# Minibinder variants against a Lacticaseibacillus paracasei prebacteriocin

A phenylalanine lies amid the largely helical site examined here on prebacteriocin from Lacticaseibacillus paracasei, with other aromatic and charged residues around it. The starting design was a 75-residue minibinder. All structures and binding outcomes were predicted by a model, and none was measured in an assay.

Target sequence: MGGKETRLFQAIDGAYNDAAVQSDDEIKRFLFESARQLARGDRFSYVAARLDGFITSYSQVHHFQYPSALEPVYKLVAGASMRARGGGGLSVWL

Starting binder sequence: HISLLNFIRAVDYTAEKVKEFEREKGVSVDYAELDRAFDELHNAEKEDRERVLRENLGEYLSDEDIAEIVRIVNS

Predicted complex (target, then binder):
């Protein structure tokens, strides 16, 4: 894992152990799968775009609220889904 | 507390062994049982990890499988 992937993995690990996250199956499972993708060597841009899209969508559905434990994760991934959709959005799925 | 990396490794190992059980017995295991087992394992104290695995998944896992999962989560 490179430096960006390691920082993101560590942020996910911290969020995963938060009580509010553990009680929310939707967040818990998405974080687990994102960490699993990083651990098997998936690209940072791919995983970051998925996380950005998930947190944004979750926030919109939940009145712009999400567990504060997700903040370190969001700081690392914010804007990634917009960049993925621009000129090279489809390429990040590989 | 189990590191997320070791937890991912344990989940992957367990899933592989359950798939082996399914193939050998010609059955399908309800993967909701795996989800419950992993949730309980994640929340269990170290001394309870083996018991949690045996109680939830002992039908599908050998004693050797359980010992290896415990080794992975404790590493």
């Amino acid at each position: 894992m490179g430096g960006k992937e390691t920082r993101l993995f560590q942020a996910i690990d911290g969020a995963y152990n938060d009580a509010a996250v553990q009680s929310d199956d939707e967040i818990k499972r998405f974080l687990f799968e994102s960490a699993r993708q990083l651990a098997r060597g998936d690209r940072f841009s791919y995983v970051a775009a998925r996380l950005d899209g998930f947190i944004t969508s979750y926030s919109q559905v939940h009145h712009f609220q999400y567990p504060s434990a997700l903040e370190p994760v969001y700081k690392l991934v914010a804007g990634a889904s917009m960049r993925a959709r621009g000129g090279g959005g489809l390429s990040v799925w590989l | 507390h189990i590191s997320l990396l070791n937890f991912i490794r344990a989940v992957d190992y367990t899933a592989e062994k359950v798939k082996e059980f399914e193939r050998e017995k010609g059955v399908s295991v309800d993967y909701a049982e795996l989800d419950r087992a992993f949730d309980e394992l994640h929340n269990a104290e170290k001394e309870d990890r083996e018991r949690v695995l045996r109680e939830n998944l002992g039908e599908y896992l050998s004693d050797e499988d359980i010992a290896e999962i415990v080794r992975i989560v404790n590493s």

That phenylalanine, target F32, initially met F7, I8 and V11 of binder helix 1, while binder L4 lay against target F9, I12, D13, Y16 and A35. Binder D12, D35 and D39 formed salt bridges with target R36, R29 and K28, respectively. Each variant was made from, and compared with, the best design so far.

## Helix 1 and the aromatic patch

Taken together, L5->F + I8->N + D39->V + H42->A appeared to disfavor predicted binding strongly. The model could not place this variant reliably. Binder I8 had lain against target F9, F32, A35 and R36, so a polar asparagine there was a plausible liability, as was removing the acid that paired with target K28.

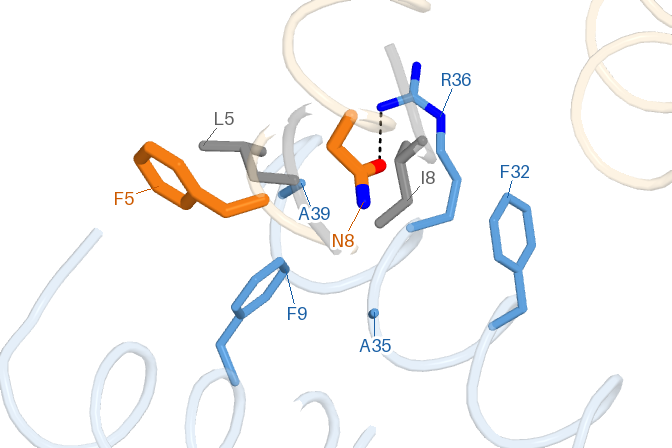
I8->N and L5->F near target F9, F32, A35, R36 and A39, with old side chains gray, new ones orange and target residues blue. Dashes in these pictures mark polar contacts in a single prediction; a bond that most other predictions lack is treated as absent in the text.

The L5->M + F7->L variant was predicted to bind better and became the best design so far. Binder M5 kept target F9 and also reached A39, while L7 retained the contacts with target Y16 and F32. Binder L4 gained target F32, and binder D35 settled against target R29. The flexible methionine and smaller leucine may together have allowed a closer fit.

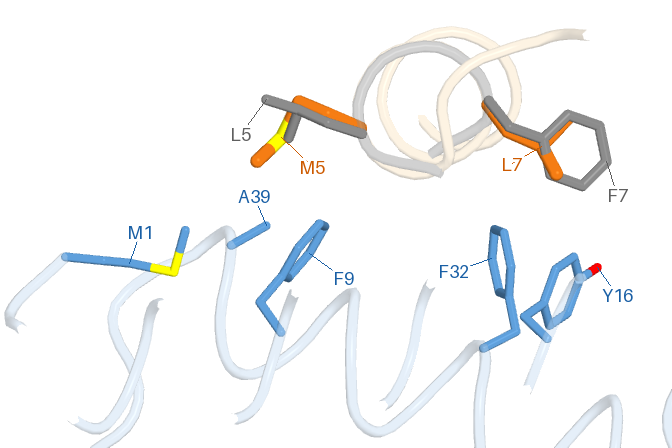
L5->M and F7->L with target F9, Y16, F32 and A39.

Given L4->F + I8->M + D35->S + D39->E, the variant was expected to fall far short of the best design so far. No dependable complex emerged. Reshaping the broadly engaged binder L4 and I8 may have spoiled the hydrophobic fit, though the acids facing target K28 and R29 also changed.

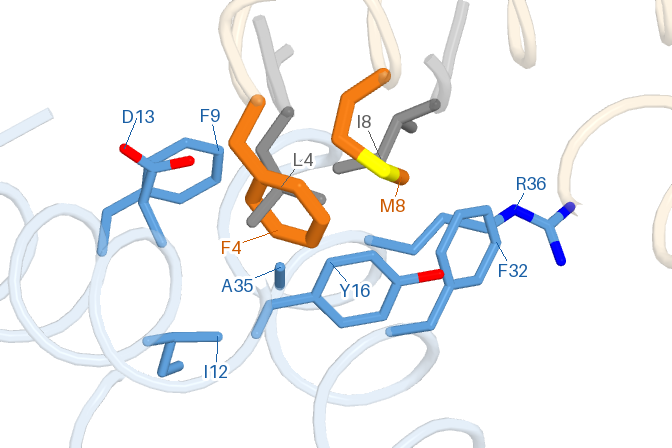
L4->F and I8->M with target F9, I12, Y16, F32 and A35.

Swapping in L7->A + D12->E left a much weaker binder in the prediction. Binder A7 lost target Y16 and only grazed F32. Binder E12 kept the salt bridge to target R36 and lay along its side chain. Elsewhere, binder H42 gained target Q22, and binder D39 lost a bridge to target R29. Alanine was probably too short to cover the aromatic rings.

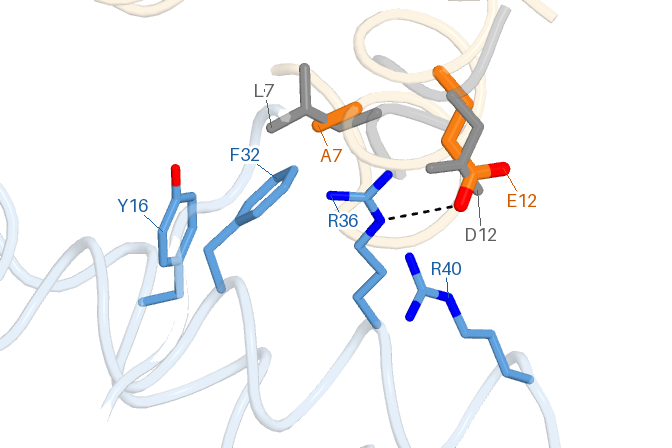
D12->E and L7->A with target Y16, F32 and R36.

According to the model, M5->T + L7->W likely diminished binding by a large margin. Binder T5 lost target A39 and scarcely reached F9, while W7 kept target F32 but lost Y16. As with alanine, the decline accompanied loss of Y16, suggesting that position 7 needed a shape able to meet both rings.

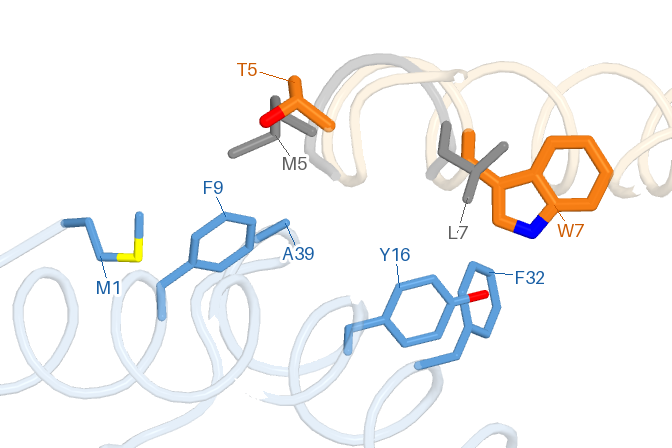
L7->W and M5->T with target F9, Y16, F32 and A39.

As a set, M5->L + L7->M + I8->M + H42->Y appeared strongly unfavorable for computed binding, and the binder's position was left uncertain. Leucine had been accommodated at position 5 in the starting design. Suspicion fell partly on replacing the branched I8, but the mutations could not be separated.

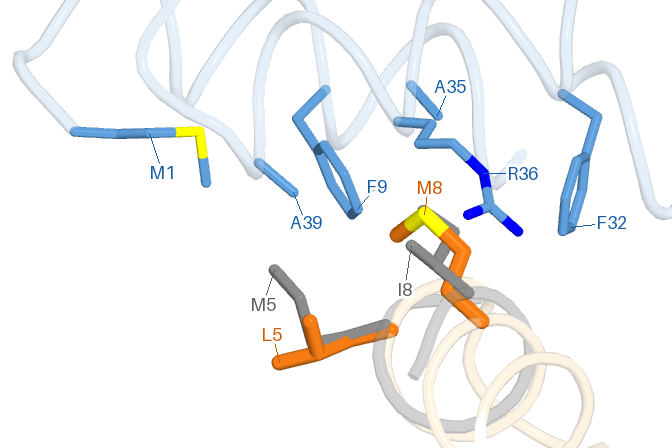
I8->M and M5->L with target F9, F32, A35, R36 and A39.

The L4->M + I8->F variant probably bound far worse, the model finding no trustworthy arrangement. Binder L4 and I8 had both contacted target F9, F32 and A35. Both replacements were hydrophobic, which suggested that shape mattered here as well as nonpolar character.

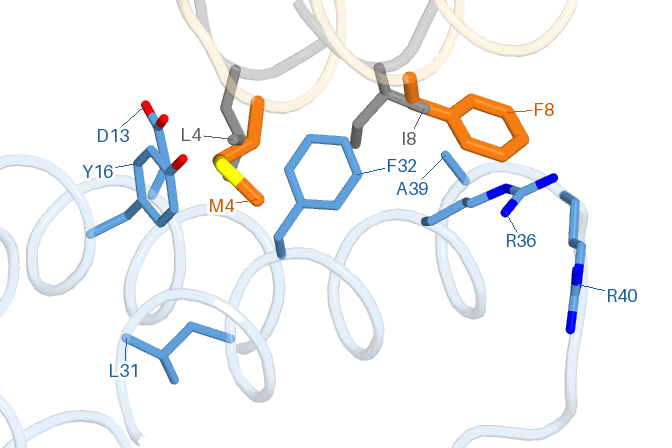
L4->M and I8->F with target D13, Y16, F32, R36 and A39.

With I8->E + D39->Q, binding was expected to drop well below that of the best design so far. The complex was again unresolved. Glutamate put a charge where isoleucine had covered target F9 and F32, and neutral glutamine could not reproduce the salt bridges to target K28 and R29. Either could have been costly.

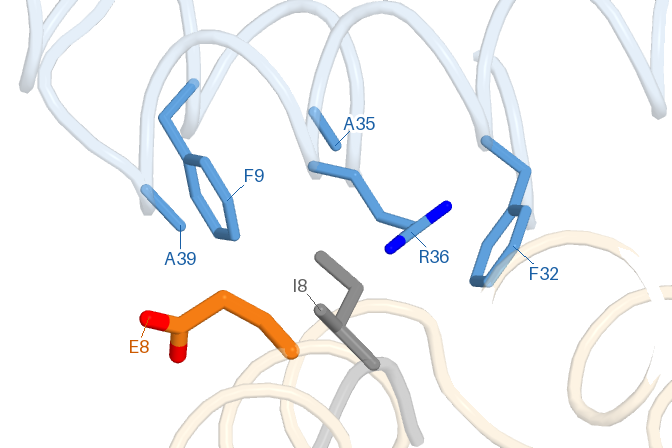
I8->E with target F9, F32, A35, R36 and A39.

## The polar rim and outlying positions

Introducing H42->Y + R54->K gave a stronger predicted binder, and both mutations were carried forward. Like the histidine, binder Y42 lay against target Y16 and hydrogen-bonded to N17, but it also reached Q22. The backbone of binder L4 gained a hydrogen bond to target D13. Position 54, on helix 3, had no persistent target contact before or after, so the longer tyrosine was the likelier contributor, although it was not tested alone.

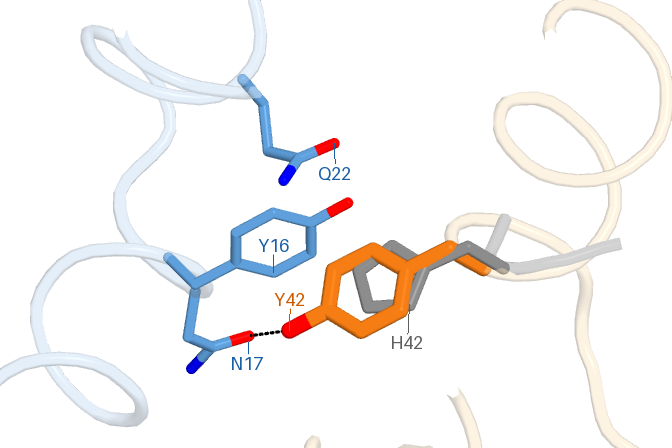
H42->Y with target Y16, N17 and Q22.

In the model, E16->V + V52->I likely had no effect on binding and was not retained. Neither binder position engaged the target consistently, before or after. The backbone hydrogen bond from binder L4 to target D13 disappeared without evident cost.

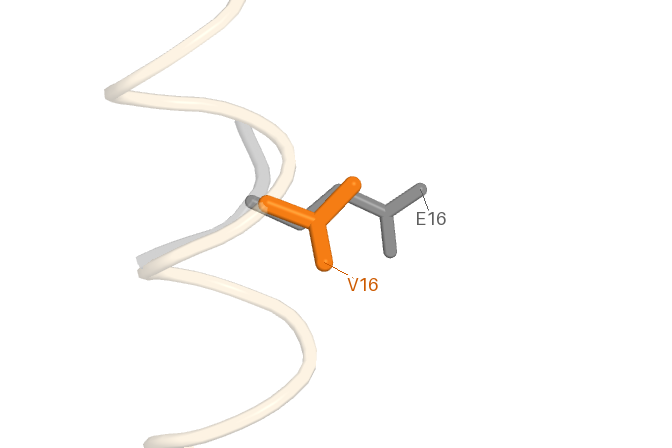
E16->V, with no target residue near enough to be drawn.

## The charged edge and neighboring hydrophobic contacts

In combination, I8->V + D12->F + D39->E + N43->S appeared to disfavor predicted binding heavily, with no reliable placement on the target. Valine shortened binder I8, and phenylalanine removed the charge that had paired with target R36. These seemed likelier causes than the change at binder N43, which had only brushed target Q22.

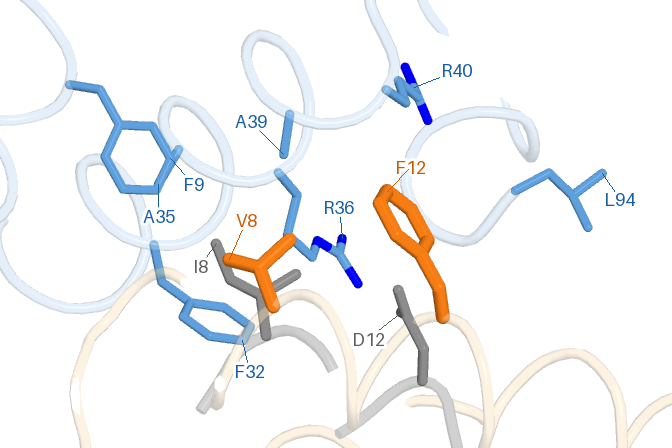
I8->V and D12->F with target F9, F32, A35 and R36.

The H1->S + K25->N + L34->I + D35->R variant probably bound better, by the model's estimate, and became the best design so far. Binder S1 gave up a faint contact with target N17, and positions 25 and 34 remained out of steady contact. Binder D35 had by then lost its hold on target R29, whereas R35 lay against that residue despite their like charges. Arginines can stack, but the contacts did not clearly explain the gain.

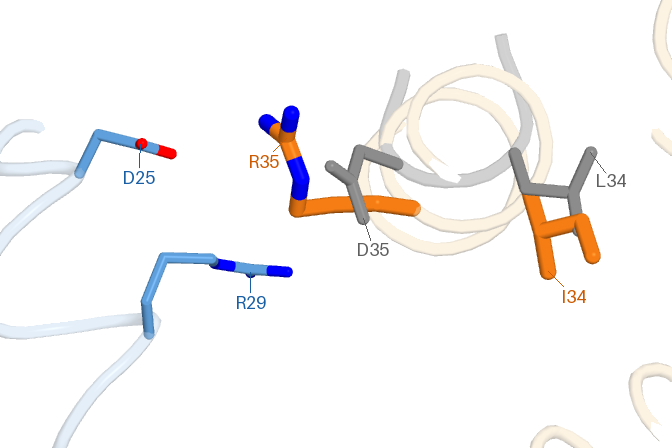
D35->R and L34->I with target D25 and R29.

Given L4->F + D12->L, the variant was expected to trail the best design so far by a wide margin. No credible bound structure was obtained. Phenylalanine may have been too bulky for the space binder L4 occupied among target F9, I12, Y16 and F32, and leucine could not form the salt bridge to target R36.

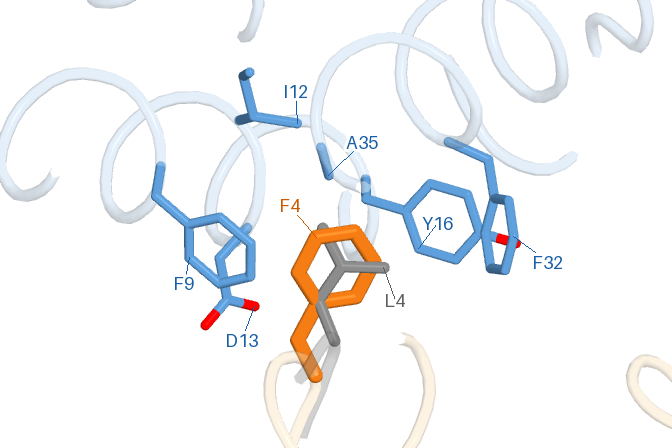
L4->F with target F9, I12, D13, Y16, F32 and A35.

Swapping in M5->R + E16->G + A37->G + D65->E left an about equally good predicted binder, which was not adopted. Binder R5 kept target F9 but lost A39, and binder L4 lost target F9. The other mutated positions had no lasting target contacts. Arginine's aliphatic stem may have stood in for methionine, and the A39 contact seemed dispensable.

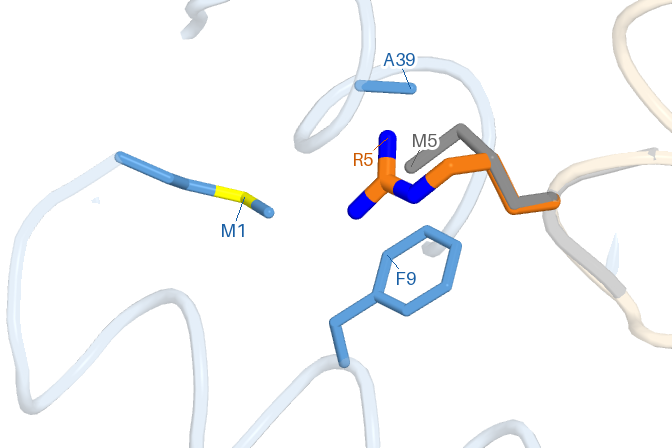
M5->R with target M1, F9 and A39.

From the model's output, V11->Q + D39->Y likely diminished binding. Binder Q11 still met target F32. Binder Y39 rested against target K28, but the salt bridges to K28 and R29 were gone, as was the backbone hydrogen bond from binder L4 to target D13. Removing the repulsion from nearby target D25 apparently did not compensate, though a polar residue against F32 may also have contributed.

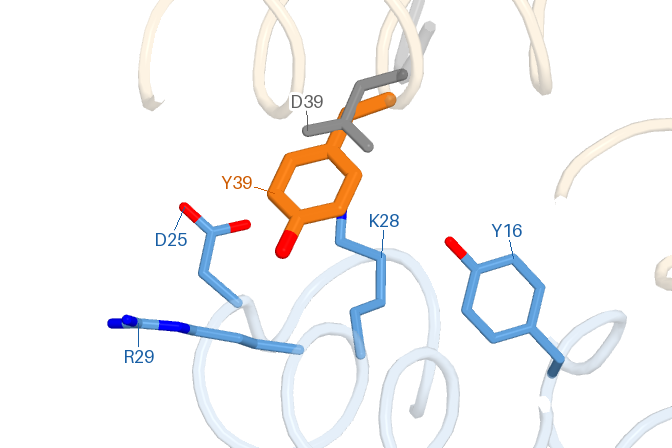
D39->Y with target Y16, D25, K28 and R29.

Taken together, I8->V + D39->T appeared to disfavor computed binding sharply. Binder V8 kept target F32, A35 and R36 but no longer reached F9. Binder T39 lost its salt bridges and only skimmed target K28, and the backbone hydrogen bond at binder L4 was again absent. Hydrophobic coverage and charge pairing both declined, so neither could be blamed alone.

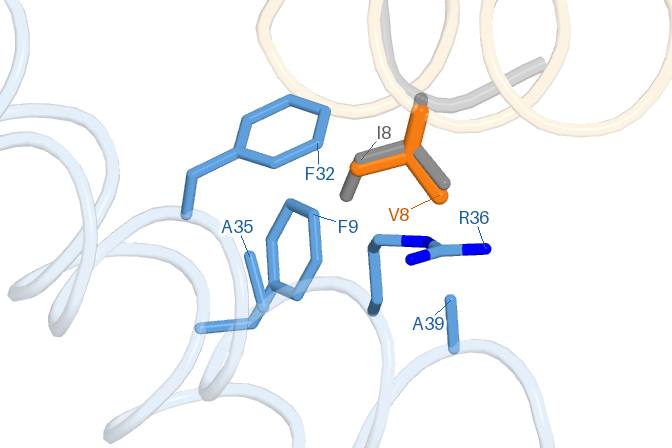
I8->V with target F9, F32, A35, R36 and A39.

## The interface as a whole

The best design overall carried H1->S + L5->M + F7->L + K25->N + L34->I + D35->R + H42->Y + R54->K. It was predicted to bind far better than the starting design, with a confidently modelled interface.

Final binder sequence: SISLMNLIRAVDYTAEKVKEFERENGVSVDYAEIRRAFDELYNAEKEDRERVLKENLGEYLSDEDIAEIVRIVNS

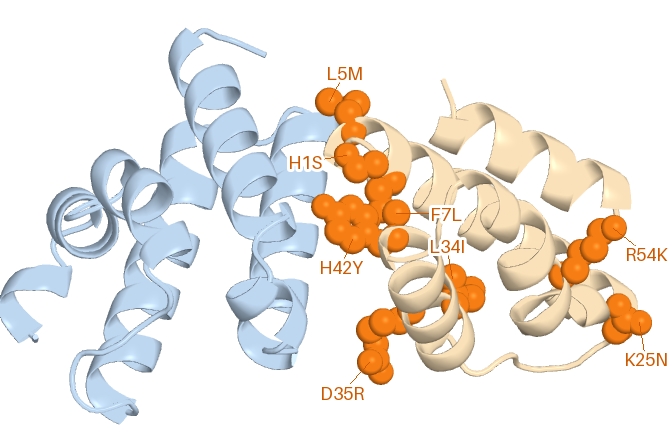
The final complex, with the target pale blue, the binder pale orange and side chains differing from the start as orange spheres.

The predictions favored medium-sized aliphatic side chains on binder helix 1 against target F9, Y16 and F32. L4 and I8 carried the broadest contacts, supported by V11 and by L7 spanning Y16 and F32. Position 5 suited a long side chain against F9, either methionine or arginine. Around this patch, the model favored binder D12 opposite target R36, binder D39 opposite target K28 and R29, and binder Y42 beside target Y16, N17 and Q22. Binder R35 was accommodated against target R29.

The changes to avoid were replacing binder L4 or I8, putting a very small or very bulky residue at position 7, and giving up the aspartates at 12 and 39. Every variant with such a change had weaker predicted binding, although each also carried other mutations.